Side-chain changes in a minibinder against MutS

The target is the DNA mismatch repair protein MutS from Bacteroidota.

Target sequence: MPVGFPEPVPTHQESFNVTGLYDPCLALTAGHQLVGNDISGDKKLLFIITGVNRGGKSTFLRSVGIAQLMMQSGIFVAATKFKSNPAGHIATHFKKEEDRSMNSGKFDEELHRMNEIVRHLKKGDFVLFNESFAATNEKEGSDVATQIVSALQLSNIKVFFVTHLYDFAFSYYQNKTDSILFLQASREKDTQIGKLTEGFPLPTSFAEDLYNKIFE

Starting binder sequence: DDDDDDESERTARRKNPDGDEVELILRYDEDEDTLSIRPFTDGDDHVEVFHIYLAADGLELHASMEEDSRD

Here is the predicted structure of the unmutated complex.
Amino acid sequence: MPVGFPEPVPTHQESFNVTGLYDPCLALTAGHQLVGNDISGDKKLLFIITGVNRGGKSTFLRSVGIAQLMMQSGIFVAATKFKSNPAGHIATHFKKEEDRSMNSGKFDEELHRMNEIVRHLKKGDFVLFNESFAATNEKEGSDVATQIVSALQLSNIKVFFVTHLYDFAFSYYQNKTDSILFLQASREKDTQIGKLTEGFPLPTSFAEDLYNKIFE
Amino acid sequence: DDDDDDESERTARRKNPDGDEVELILRYDEDEDTLSIRPFTDGDDHVEVFHIYLAADGLELHASMEEDSRD
């Protein structure tokens, strides 16, 4: 399996530059070479990942978290190049597997977990969100995600956010700054499965596409 | 009786900028959702093994000194 030497950078140099980043757990189970991700993230603090299900979004998050932990422990990384800032903490806020439906009890649980994370975060920490705040309607989930991510940006916390909350992702895209990178998981004919590309947020439903076509 | 191995294991080699190689053994346990990283060491009775737990609550790294079991 290809591995690389990590390149930690000082905290005042915000960086996330990776070449051939892959999930070593998936590579071990698949028994063959994986398609790695290439991310050029100098001065990026917010990475918003959208796109189709099973397009490699969750795999990408896991690859980032594993590589970051391995770098900070002084071992190799599952990448050809991995240039990143050392973090004090790497927090995760993943959608729990037992709940794939919207209900208020699960949304309250997500908010409680997020409150515990925020109480312990410091400048230079990493947060990985996997489909967070999806246990409610899209408007409420997007409003909460926006409030939390805005607070994390003010605290200079590096954020990776995999989401289907289109309103959230698109609002950041409309007001994008140089500190934000937008990544998409696509199944277009020229895109390898599991490889993220830089691009605009992908819409979450055909109903939104149809509405825009009619009322434009 | 059939221990279908939900574990997968591979040797990884890291090439340092100076050209030296370091050999590591990676093992993934699908049932425990755990990645184990064991360095290849010469003649030591114990090696530091890193475990990354990937289940439900996110990512946790633990290190432990374990007996060298390559024999």

All structures are models, and every effect on binding is a computed estimate that no experiment has tested.

The binder change S8Y is predicted to leave binding about the same. In this loop, serine contacts target L28, and the larger tyrosine also reaches T29. Binder L26 and E30 lose their contacts with those same residues, which may cancel the gain. The starting design remains the template, the best design so far.

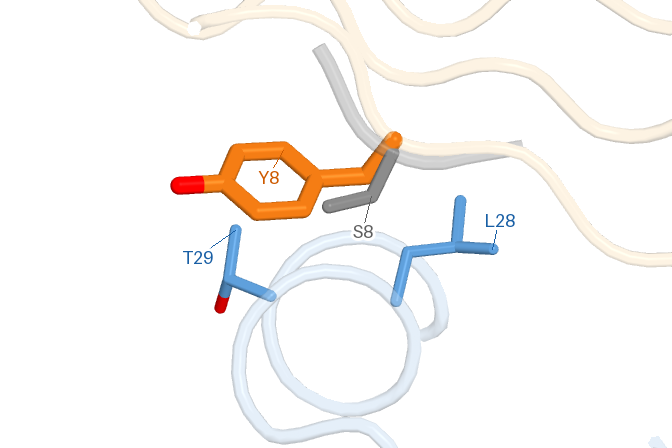
S8Y beside target L28 and T29, with the old side chain in gray, the new one in orange and target residues in blue. Only one of the repeated predictions is pictured each time, with dashes for its possible hydrogen bonds; the text counts only contacts that most of the models share.

E60Y is expected to help. The loop glutamate has no lasting contact with the target, whereas tyrosine rests against target H89. An aromatic ring plausibly covers the histidine better than a flexible carboxylate does. Although binder L35 loses touch with target P24, this mutant becomes the template.

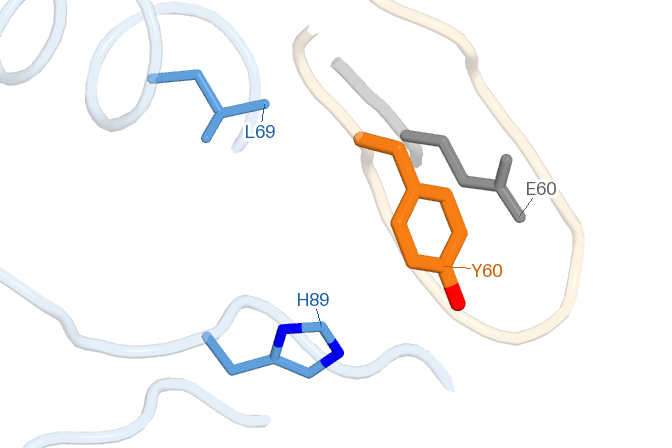
E60Y with target L69 and H89.

The calculation favors S8Y/N16D/P17R, and all three changes are carried forward. Y8 again spans target L28 and T29. D16, in the first strand, and R17, in the following loop, both meet target F5, which their predecessors did not steadily contact. Binder R14 leaves F5 and hydrogen-bonds to the target V3 backbone. Since S8Y alone made little difference earlier, the rearrangement around F5 may matter more, but neither of the other changes is isolated.

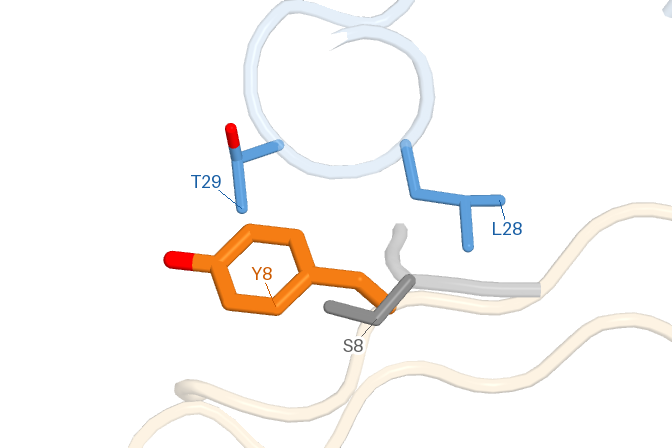
S8Y with target L28 and T29.

P39V/A56P is predicted to stabilize the complex and becomes the template. In the third strand, valine only grazes target I75, while loop position 56 keeps its backbone hydrogen bond to target T92. These contacts do not explain the gain. Valine may suit the strand and proline may stiffen the loop, but their contributions cannot be separated.

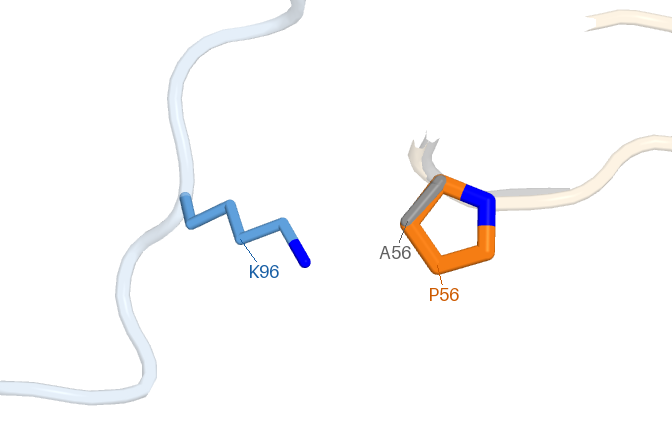
A56P near target K96.

With R17A/G58E, the calculation shows no clear difference. Alanine gives up the contact with target F5, while the new loop glutamate hydrogen-bonds to target H89 and retains the backbone bond to T92. The two effects may offset each other, or both may be small. Neither change is kept.

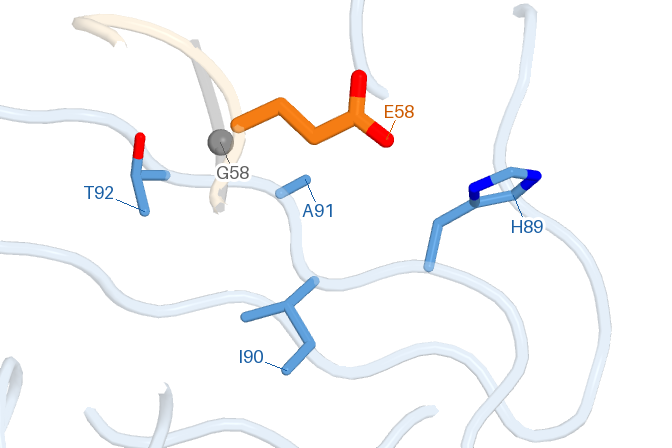
G58E with target H89, I90, A91 and T92.

L26F/L59P is favored by the calculation. Leucine in the second strand only brushes target P24 and L28, but phenylalanine lies against both and also against M1, V3 and M70, apparently filling a hydrophobic hollow. Loop residue 59 leaves target G65, I66 and I90 to contact I117 and hydrogen-bond with T92 through its backbone, as binder P56 and D57 lose their bonds to T92. Better filling and a repositioned loop could each contribute, and the pair enters the template together.

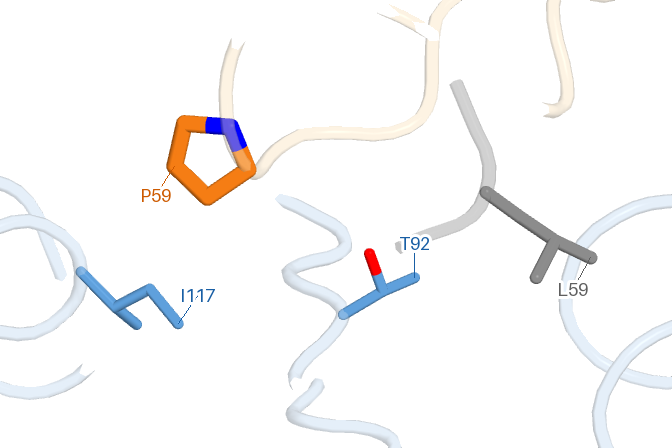
L59P with target T92 and I117, the old binder superimposed on the new pose.

L61M is expected neither to help nor to hurt. Methionine preserves this loop position's contacts with target G65, I90 and T92 and its backbone bond to I90, and extends to L69. Elsewhere, the salt bridge from binder D33 to target R62 disappears. The site seems to accept either hydrophobic side chain, and the template keeps leucine.

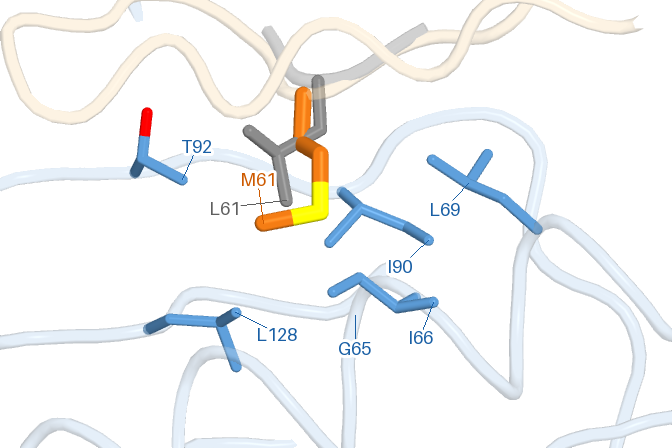
L61M among target G65, I66, L69, I90, T92 and L128.

R14P/H62Y leaves predicted binding essentially unchanged and is not adopted. Proline in the first strand contacts target V3 and F76 but lacks arginine's hydrogen bond to V3 and its contact with F5. Binder position 62, in the fifth strand, only skims target L69 as either residue, so the larger ring has little to act on.

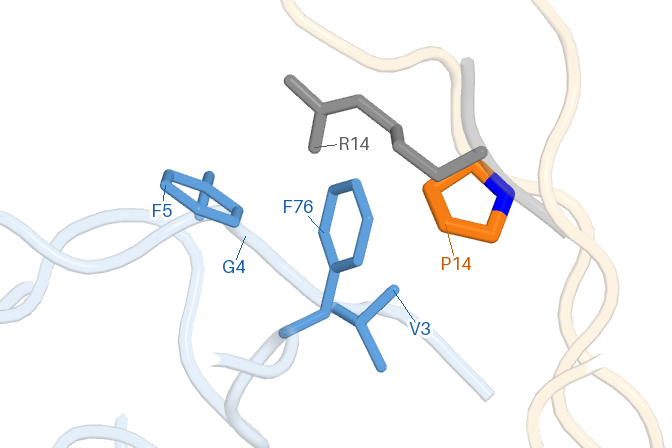
R14P with target V3, G4, F5 and F76.

D16E is predicted to destabilize the complex, so aspartate stays. D16 lightly touches target F5 and F76, and glutamate only F76. Binder R14 also loses its hydrogen bond to V3 and its contact with F5. The longer side chain may disturb this end of the strand, although R14P/H62Y lost the same R14 contacts without a penalty, leaving the cause uncertain.

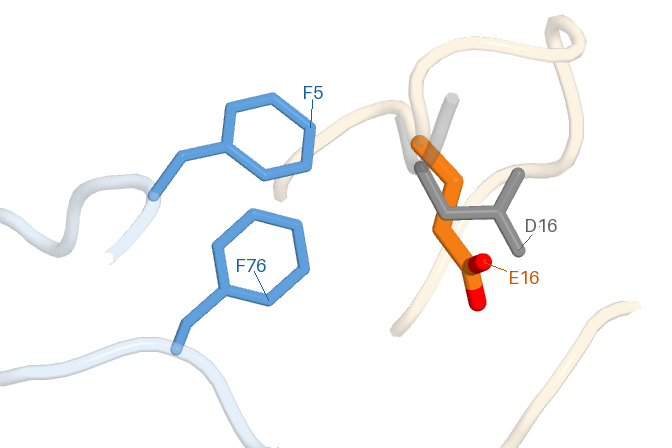
D16E with target F5 and F76.

The calculation disfavors A63V, and the template is retained. Alanine in the fifth strand sits at the margin of target L69 and S73, while valine makes no persistent contact. Binder P59 loses its hydrogen bonds to target T92, and binder I52 its contact with M70. The branched side chain may shift the neighboring loop away from the target strand.

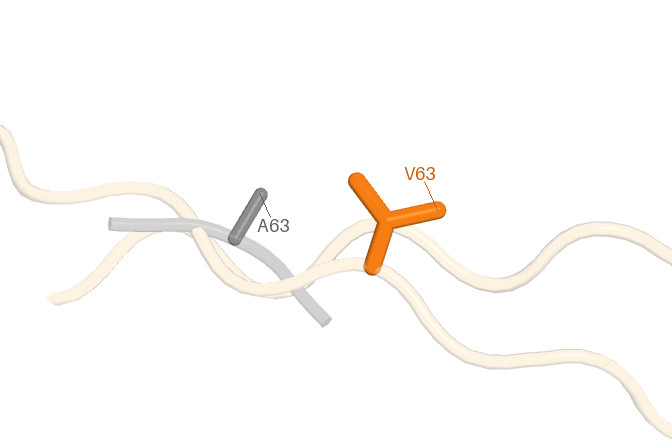
A63V, with the old binder superimposed on the new pose and no target residue close enough to draw.

R10I is expected to hurt and is discarded. Isoleucine in the first strand still contacts target M1 and L28 but cannot form arginine's hydrogen bond to the G31 backbone. The backbone bond from binder T11 to target M1 and the salt bridge from binder D33 to target R62 also go. The penalty may reflect these polar losses in combination.

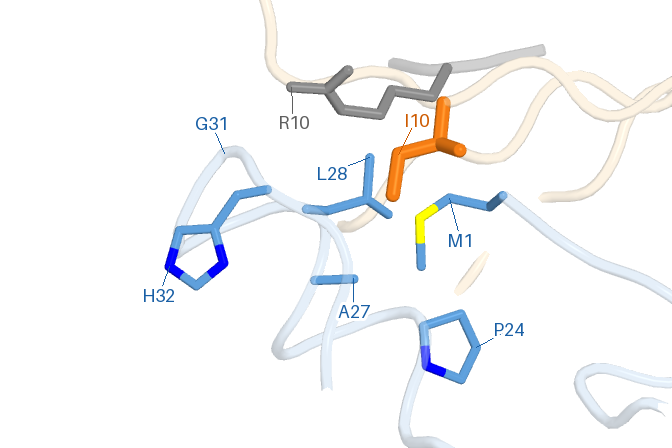
R10I with target M1, P24, A27, L28, G31 and H32.

On its own, R14P has no appreciable predicted effect, and the template keeps arginine. Proline again trades the V3 hydrogen bond and F5 contact for nonpolar contact with target V3, while staying against F76. Binder T11 loses its bond to target M1, and F26 its contacts with P24 and L28. This edge of the interface appears to tolerate some rearrangement.

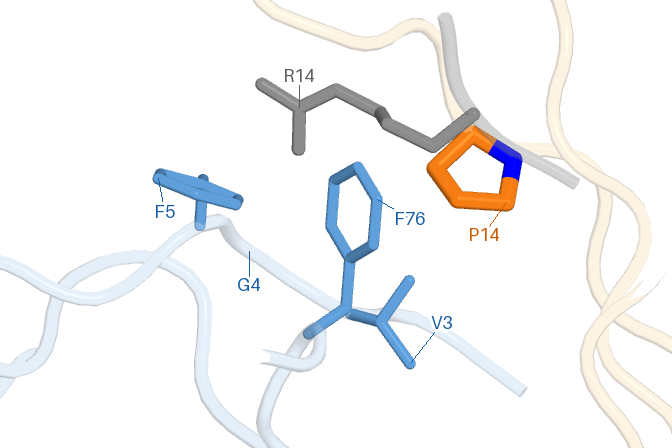
R14P with target V3, G4, F5 and F76.

K15R is neutral in the calculation and is not carried forward. Both long, positively charged side chains make only glancing contact from the first strand with target F5 and F76, so the exchange alters little.

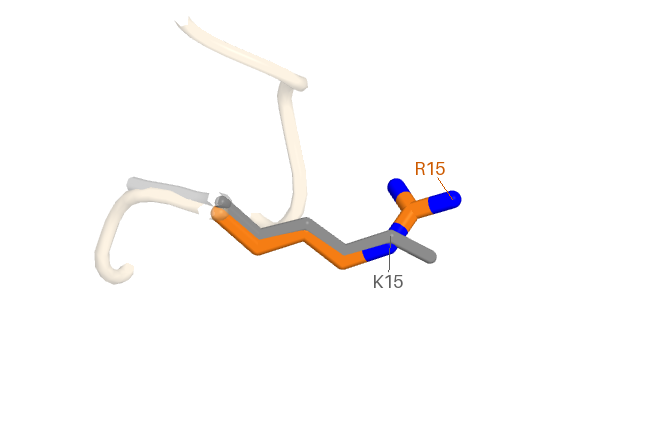
K15R, with no target residue close enough to draw.

For R10L/D18R, predicted binding is level with the template, which stays. Leucine contacts target M1, A27 and L28, while loop position 18 has no regular target contact before or after. Binder Y28 gains a hydrogen bond to target R62. Leucine gives up the G31 bond just as isoleucine did, so that bond appears replaceable. Leucine's shape may fit better, or D18R may compensate.

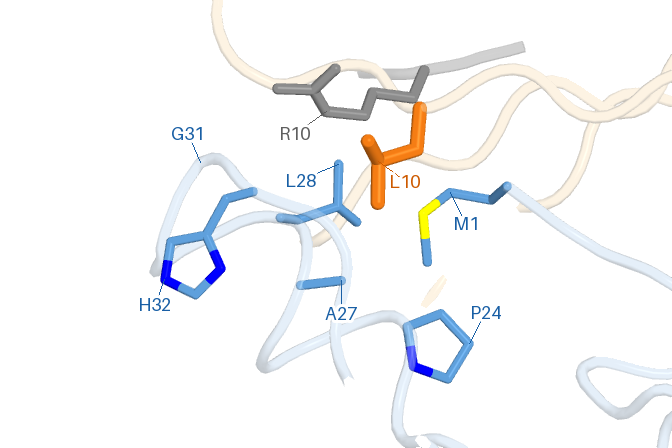
R10L with target M1, P24, A27, L28, G31 and H32.

A12V/I37V/H62Y is predicted to make little difference and is not adopted. V12 in the first strand keeps target V3 but loses M1, and the shorter V37 in the third strand keeps I75 but no longer reaches M70. Y62 remains peripheral to target L69. Together, these modest changes in side-chain size appear to be tolerated.

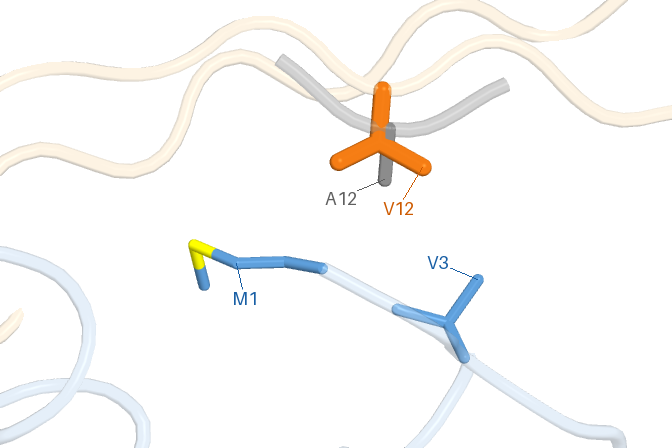
A12V with target M1 and V3.

The best design overall is the template produced by L26F/L59P, carrying S8Y/N16D/P17R/L26F/P39V/A56P/L59P/E60Y. The calculation favors it over the starting design by a large margin, and its interface is modeled with confidence.

Final binder sequence: DDDDDDEYERTARRKDRDGDEVELIFRYDEDEDTLSIRVFTDGDDHVEVFHIYLAPDGPYLHASMEEDSRD

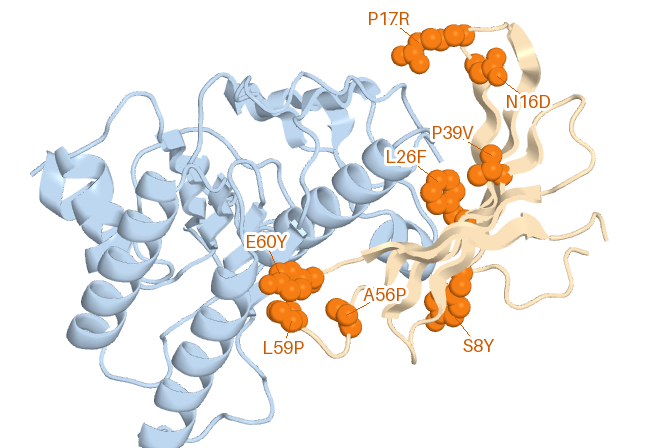
The final complex, with the target in pale blue, the binder in pale orange and side chains that differ from the start as orange spheres.

The predictions favor a binder that lays a hydrophobic sheet across this target. Aromatic F26 and Y28, with L35, cover the patch around target P24, C25 and L28. Binder I37, F50, I52 and L54 supply nonpolar side chains for target I66, L69, M70 and I75, while V22 and L24 meet F76. In the loop, P59 and a hydrophobic residue at 61 make backbone bonds to target T92 and I90, and aromatic Y60 lies against H89 and A91. Among these positions, only the gain from Y60 is isolated by a single change.

At the edges, binder R10 and R14 bond to the target backbone and D33 pairs with target R62, although both arginines can be replaced in some mutants without predicted cost. The calculation favors keeping a short aspartate at 16 and a small alanine at 63, and avoiding glutamate at 16, valine at 63 and isoleucine at 10. Larger side chains at the peripheral positions 15 and 62 bring no predicted benefit in the mutants tried.